# A nanobody on the strands of NapD

The surface this nanobody covers on NapD, a chaperone from Rhodospirillales, is made mostly of beta strands. Leucine, valine, isoleucine and phenylalanine side chains form a hydrophobic patch, with histidines, a serine and a lysine offering polar partners.

The target sequence, possibly a single domain of the protein: MPSDDTTGLAPAGELHIASLLLHVRPDRQPTVRAAIAAMPGTELHIEQSGKMVVTVEGPHEGWIADRMTALHLLDGVFSAVMVFHHVDQGEAFVPSEP

The starting nanobody: EVQLVESGGGVVQPGRSLRLSCAASGFTFDDYVDHWVRQAPGKGLEWIGNILSIGFIQYNPSLKSLVTISRDDSTNTLYLQMNSLRAEDTAIYYCARLVIDYTGGYVPMFAYWGKGTLVTVSS

All structures and outcomes here come from model predictions, and none from experiment. Numbering runs sequentially along each chain and follows no antibody scheme.

In the starting model, the binder's CDR2 loop lies across target Ile46 and Val53, while CDR1 and CDR3 both reach target His23 and Val83. Binder framework residue Trp47 rests against target Phe84 and His86. Each candidate makes substitutions in the incumbent, the best binder so far, and is compared with it.

## The loops across the strands

Q: What happens with p.Ile54Gln, p.Gln58Trp and p.Ile100Tyr together?

A: The candidate ranks far lower. In the incumbent, Ile54 sits against target Ile46, Gln48 and Val53, Gln58 hydrogen-bonds to target Ser19 beside Phe84, and Ile100 grazes target Leu21 and Val83. The candidate has no reliable pose, but polarity in a greasy spot and bulk at a hydrogen bond are plausible costs.

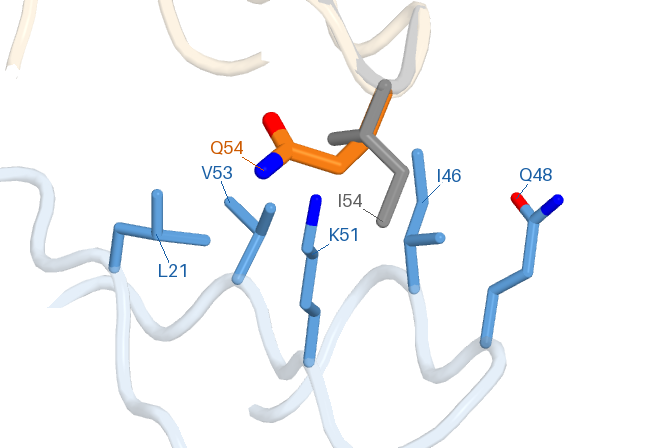
Binder p.Ile54Gln, overlaid on the earlier pose near target Ile46, Gln48 and Val53, with the old side chain gray, the new one orange and target residues blue. Throughout, dashed lines are the polar contacts of just the one model drawn; some don't hold up in repeat predictions, and the text doesn't count them.

Q: How do p.Asp31Gln, p.Phe56Ile and p.Tyr102Leu fare?

A: They bring a large predicted loss. Binder Asp31 forms a salt bridge with target Lys51 and, like Tyr102, hydrogen-bonds to target His23. Binder Phe56 covers target His45, Ile46, Val53 and Thr55. The new contacts are uncertain, and with a charge and two rings gone at once, no single substitution takes the blame.

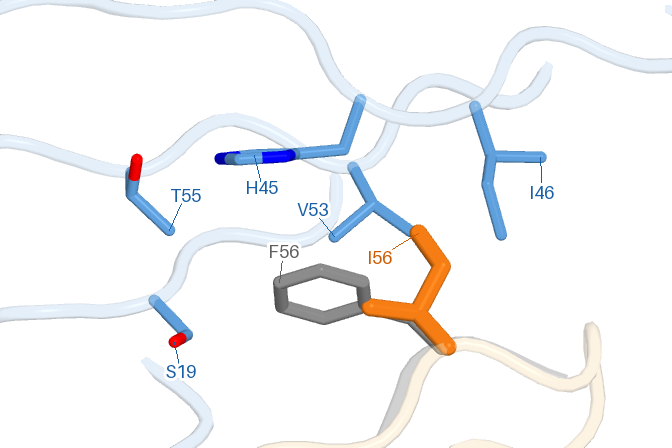
Binder p.Phe56Ile, overlaid on the earlier pose near target His45, Ile46, Val53 and Thr55.

Q: What does p.Met109Gln do alone in CDR3?

A: The calculation disfavors it. Binder Met109 leans on target Val83, whereas the glutamine version cannot be placed with confidence. The side chains are similar in length, so the likely problem is an amide, which needs polar partners, facing a valine.

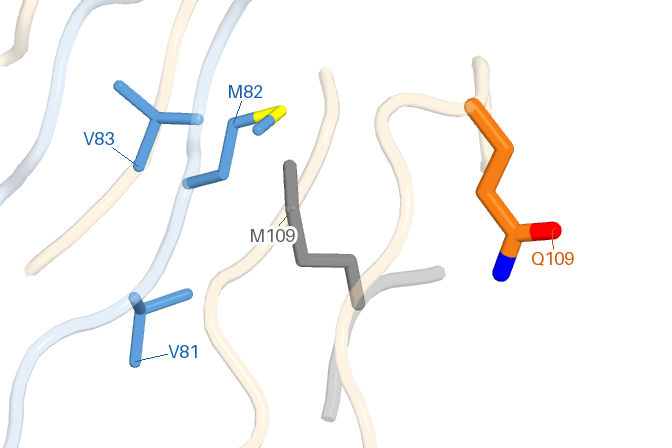
Binder p.Met109Gln, overlaid on the earlier pose near target Val81, Met82 and Val83.

Q: What about p.Asp31Glu with p.Tyr102Trp?

A: The modelled interface deteriorates. Both original residues hydrogen-bond to target His23, and the replacements keep charge and aromaticity while moving the polar atoms. Geometry may therefore matter here, though there is no dependable pose to check.

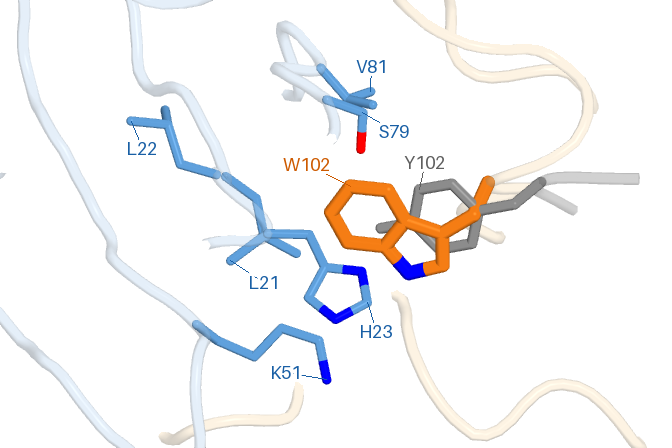
Binder p.Tyr102Trp near target Leu21, His23 and Lys51.

Q: Where do p.Leu52Trp and p.Gln58Ser leave CDR2?

A: This pair ranks lower. Binder Leu52 touches target Val53 and Val83, and Gln58 reaches target Ser19. Tryptophan may crowd the valines and serine may fall short of the hydrogen bond, but the new arrangement is unresolved.

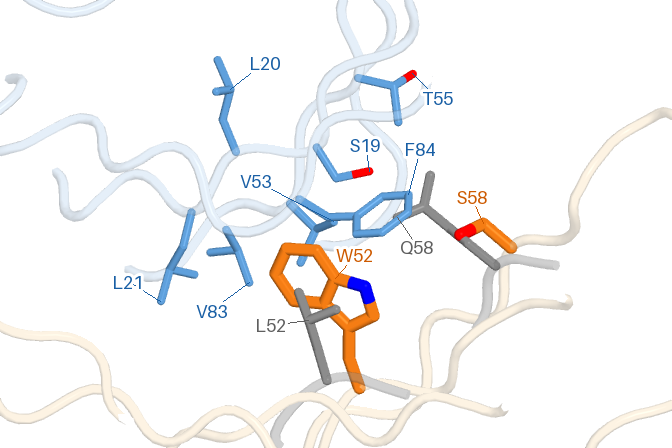
Binder p.Leu52Trp and p.Gln58Ser near target Ser19, Val53 and Val83.

Q: How does the model treat p.Asn50Asp with p.Phe56Leu?

A: They are predicted to destabilize the complex greatly. Binder Asn50 only skims target Phe84, while Phe56 spreads over the patch around target Ile46 and Val53. No trustworthy pose emerges. A charge beside a hydrophobic ring, or leucine's smaller surface, could contribute.

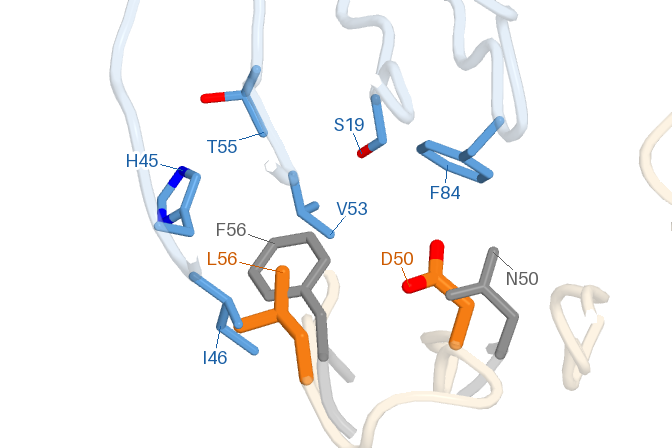
Binder p.Phe56Leu and p.Asn50Asp near target Ile46, Val53 and Phe84.

Q: What follows from p.His35Ala, p.Leu52His and p.Tyr102Asp?

A: The result is a predicted loss. The original side chains meet target Phe84, the Val53 and Val83 pair, and His23, respectively. Each replacement is smaller or more polar, which suggests poorer packing, although the candidate's placement is uncertain.

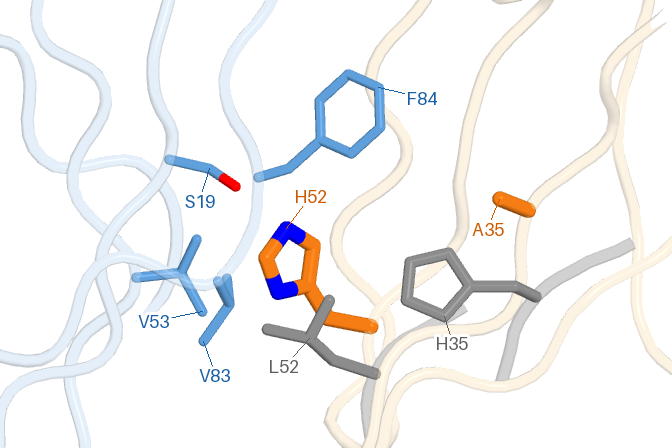
Binder p.Leu52His and p.His35Ala near target Val53, Val83 and Phe84.

Q: And p.Asn50Thr, p.Leu52Asp and p.Phe56Ile, all in CDR2?

A: The calculation strongly disfavors them. Aspartate puts a charge where leucine meets two target valines, isoleucine removes the ring over target Ile46, and threonine alters a faint contact with target Phe84. Burying an unpaired charge is generally costly, but without a reliable pose that remains one possible cause.

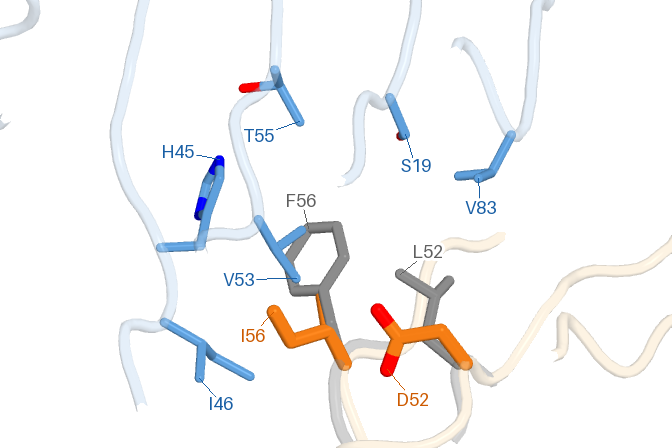
Binder p.Phe56Ile and p.Leu52Asp, overlaid on the earlier pose near target Ile46, Val53 and Val83.

## CDR3 beside target His23 and Val83

Q: What is the effect of p.Tyr102Gln by itself?

A: It ranks below the incumbent, which is still the starting design. Tyrosine both lies against target His23 and hydrogen-bonds to it. Glutamine's contacts cannot be read confidently, but the result suggests that a flexible polar group is no substitute for the phenol ring.

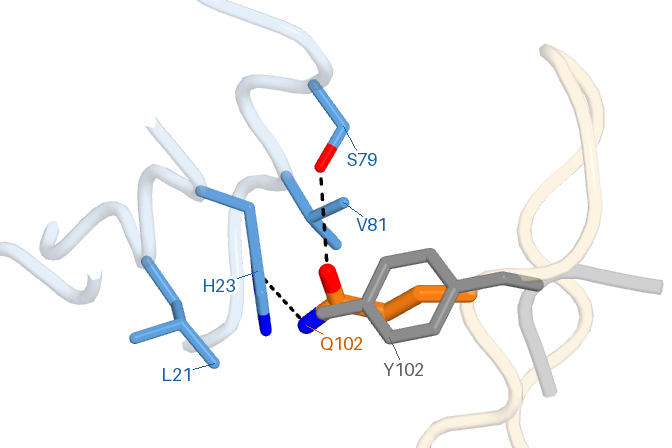
Binder p.Tyr102Gln near target Leu21, His23 and Val81.

Q: How does p.Ala111Tyr compare?

A: The modelled interface improves, and this candidate becomes the incumbent. Binder Ala111 has no lasting target contact, and tyrosine just brushes target Val83. Meanwhile, binder Leu98 and Ile100 settle onto that valine as Met109 leaves it. The ring may act indirectly, by rearranging CDR3.

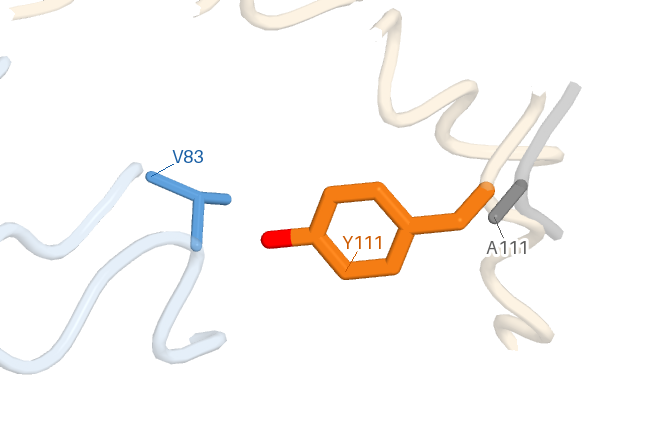
Binder p.Ala111Tyr near target Val83.

Q: With Tyr111 in the binder, what does p.Leu98Arg do?

A: It gives a predicted loss. Leucine's hydrophobic contact with target Val83 is exchanged for hydrogen bonds to the backbone of target Met82 and Val83. In this version of the loop, those bonds may not repay the lost packing and the cost of removing water from arginine.

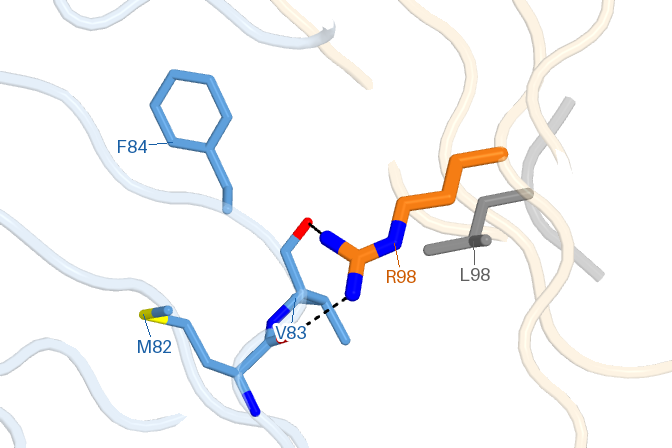
Binder p.Leu98Arg near target Met82, Val83 and Phe84.

Q: Where does p.Tyr102Leu rank?

A: It ranks lower. In this incumbent, Tyr102 contacts target Leu21 and His23, while leucine keeps only His23. Taken with the glutamine result, this suggests that tyrosine's shape and reach matter more than polarity or greasiness alone.

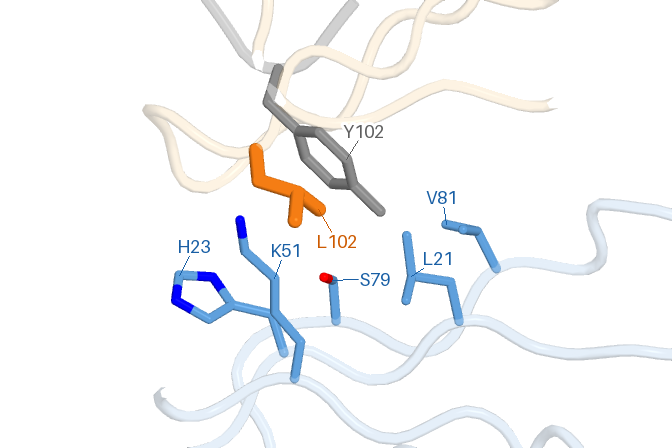
Binder p.Tyr102Leu near target Leu21 and His23.

## CDR2's edge and the body of CDR3

Q: What comes of p.Ile54Leu, p.Gly55Phe and p.Tyr111Ile?

A: The modelled interface deteriorates sharply. Binder Ile54 meets target Ile46, Gln48 and Val53, while Gly55 and Tyr111 lightly touch target Ile46 and Val83, respectively. The candidate finds no convincing pose. Replacing glycine could strain CDR2, and removing tyrosine could undo the CDR3 rearrangement.

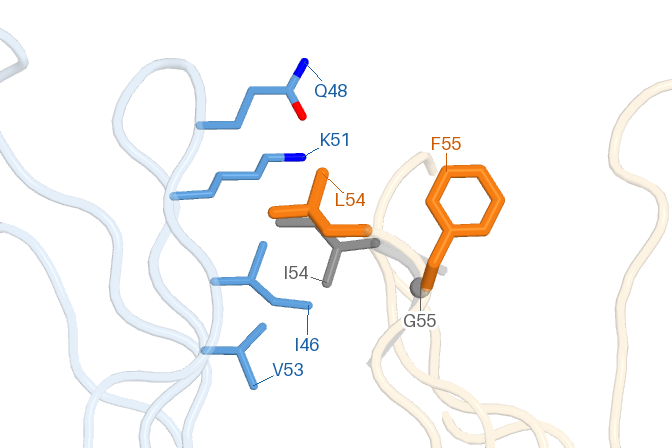
Binder p.Ile54Leu and p.Gly55Phe near target Ile46, Gln48 and Val53.

Q: What if p.Leu98Arg comes with p.Pro108Thr?

A: The calculation favors the pair, and both enter the incumbent. Arg98 touches target Val83 more lightly than leucine does, and binder Asp31 regains its hydrogen bond to target His23. Neither proline nor threonine at 108 holds a target contact. Since arginine alone is disfavored, threonine makes the difference here, perhaps by freeing the backbone to accommodate it. Threonine without arginine is untested.

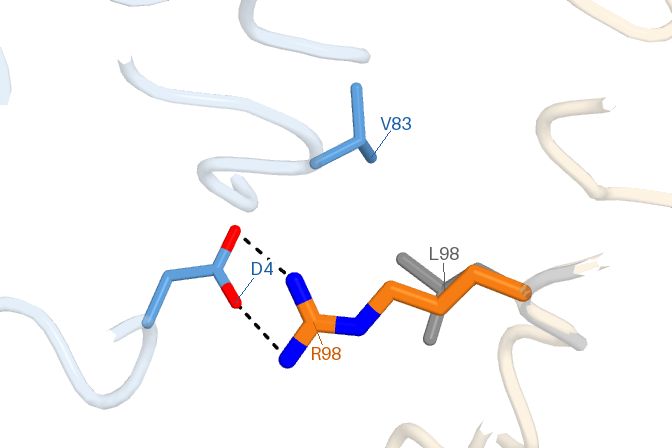
Binder p.Leu98Arg near target Asp4 and Val83, with the old binder overlaid on the new pose.

Q: How does p.Thr103Val fare?

A: The ranking is essentially unchanged, so the incumbent stays. Swapping a hydroxyl for a methyl preserves shape, and neither residue engages NapD steadily. Binder Leu45 and Trp113 pick up contacts with target Glu97 and Pro95, respectively, without a clear benefit.

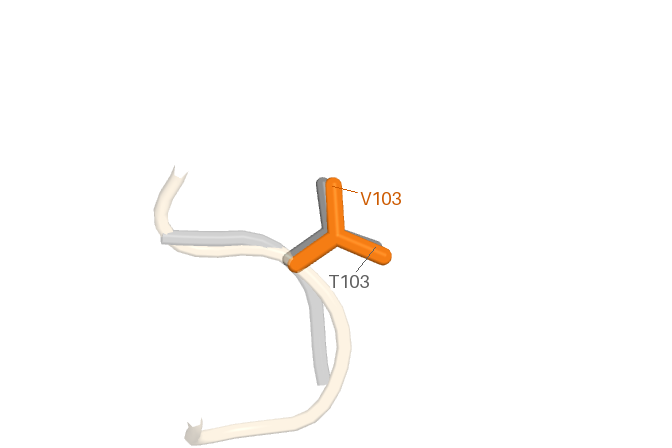
Binder p.Thr103Val, with no target residue close enough to draw.

Q: What do p.Asp31Glu, p.Ile54Trp and p.Tyr102Gln do together?

A: The predicted loss is large. The pose shifts, and all three positions lose their steady target partners: Leu21, His23 and Lys51 for binder residue 31, Ile46 and Val53 for 54, and His23 for 102. Glutamine at 102 is disfavored alone in the starting design, and tryptophan's bulk may add to the trouble.

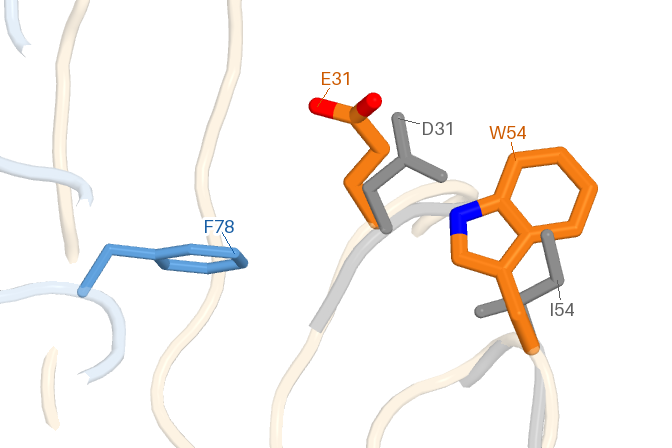
Binder p.Ile54Trp and p.Asp31Glu with target Phe78, the old binder overlaid on the new pose.

Q: How about p.Ile54Leu, p.Val99Asp and p.Thr103Val?

A: This combination ranks lower. Binder Leu54 keeps isoleucine's contacts with target Ile46 and Val53 and adds target Lys51, while positions 99 and 103 have no steady partner before or after. The contacts do not explain the loss.

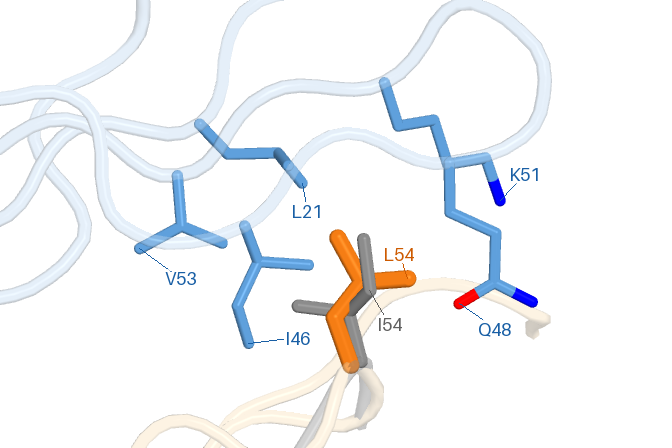
Binder p.Ile54Leu near target Ile46, Lys51 and Val53.

Q: What does p.Val99Asp do on its own?

A: It is predicted to destabilize the complex. Neither side chain makes a persistent target contact, so valine may instead support CDR3's shape in a way a carboxylate cannot. This substitution could also account for the preceding result.

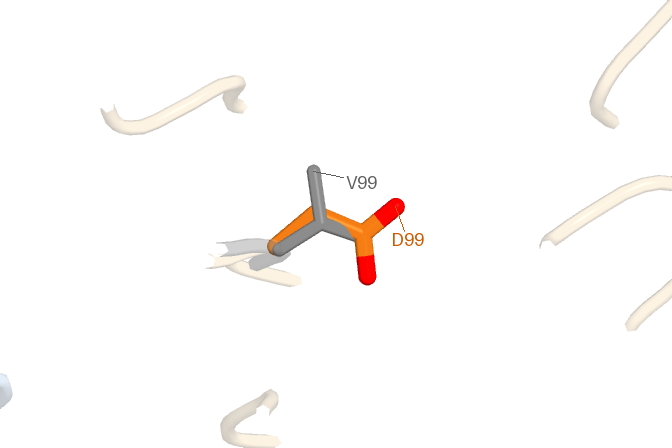
Binder p.Val99Asp, with no target residue close enough to draw.

Q: What happens when p.Phe29Ser accompanies p.Ile54Leu and p.Thr103Val?

A: There is a predicted gain, and all three are carried forward. Binder Leu54 reaches target Gln48 and Lys51 as well as Ile46 and Val53, possibly because its branch sits farther from the backbone. Position 29 in CDR1 and position 103 remain without steady contacts. Binder Trp113 gains target Pro95, while Asp31 loses its hydrogen bond to target His23. No candidate isolates Ser29 or Leu54, so the credit belongs to the set.

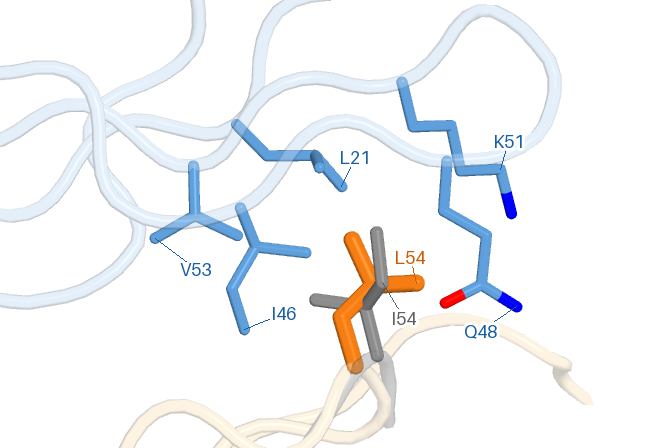
Binder p.Ile54Leu near target Ile46, Gln48, Lys51 and Val53.

## The whole interface

This last candidate is the best overall: EVQLVESGGGVVQPGRSLRLSCAASGFTSDDYVDHWVRQAPGKGLEWIGNILSLGFIQYNPSLKSLVTISRDDSTNTLYLQMNSLRAEDTAIYYCARRVIDYVGGYVTMFYYWGKGTLVTVSS

It carries p.Phe29Ser, p.Ile54Leu, p.Leu98Arg, p.Thr103Val, p.Pro108Thr and p.Ala111Tyr. It ranks far higher than the starting design, and its interface is predicted with confidence.

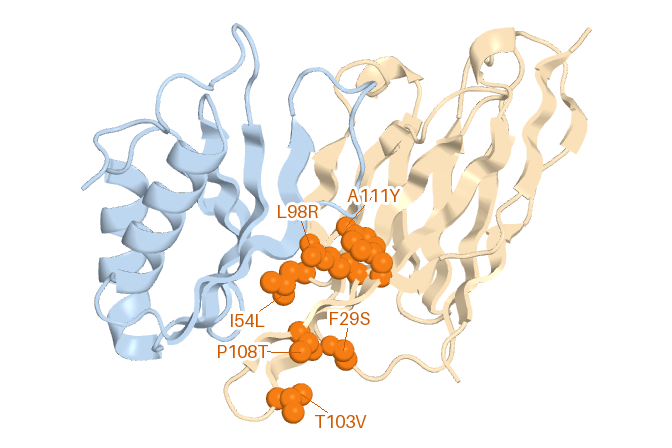
The final complex, with NapD pale blue, the binder pale orange and side chains that differ from the start as orange spheres.

The predictions favor a hydrophobic center of well-matched size. In CDR2, that means aliphatic side chains at 52 and 54 and a ring at 56, all meeting target Val53. Binder Val33 and Ile100 cover target Val83, while binder His35 and Trp47 cover target Phe84. Much of this rests on modelled contacts and grouped substitutions, so individual requirements remain tentative.

Around that center, the favored design pairs binder Asp31 with target Lys51, binder Gln58 with target Ser19, and binder Tyr102 with target His23. The tyrosine has the most direct support, since both single replacements rank lower.

In CDR3, the calculation favors tyrosine at 111, and arginine at 98 only alongside threonine at 108. In the final model, binder Arg98 hydrogen-bonds to the backbone of target Val83, binder Val107 and Met109 meet target Val81, and binder Tyr111 and Trp113 rest on target Pro95.

The predictions argue against glutamine at binder position 109 and aspartate at 99, even though the latter makes no steady contact with NapD. They also disfavor every tested combination that puts a polar or very bulky side chain at binder position 52 or 54, or that replaces Asp31, Gly55, Phe56 or Gln58.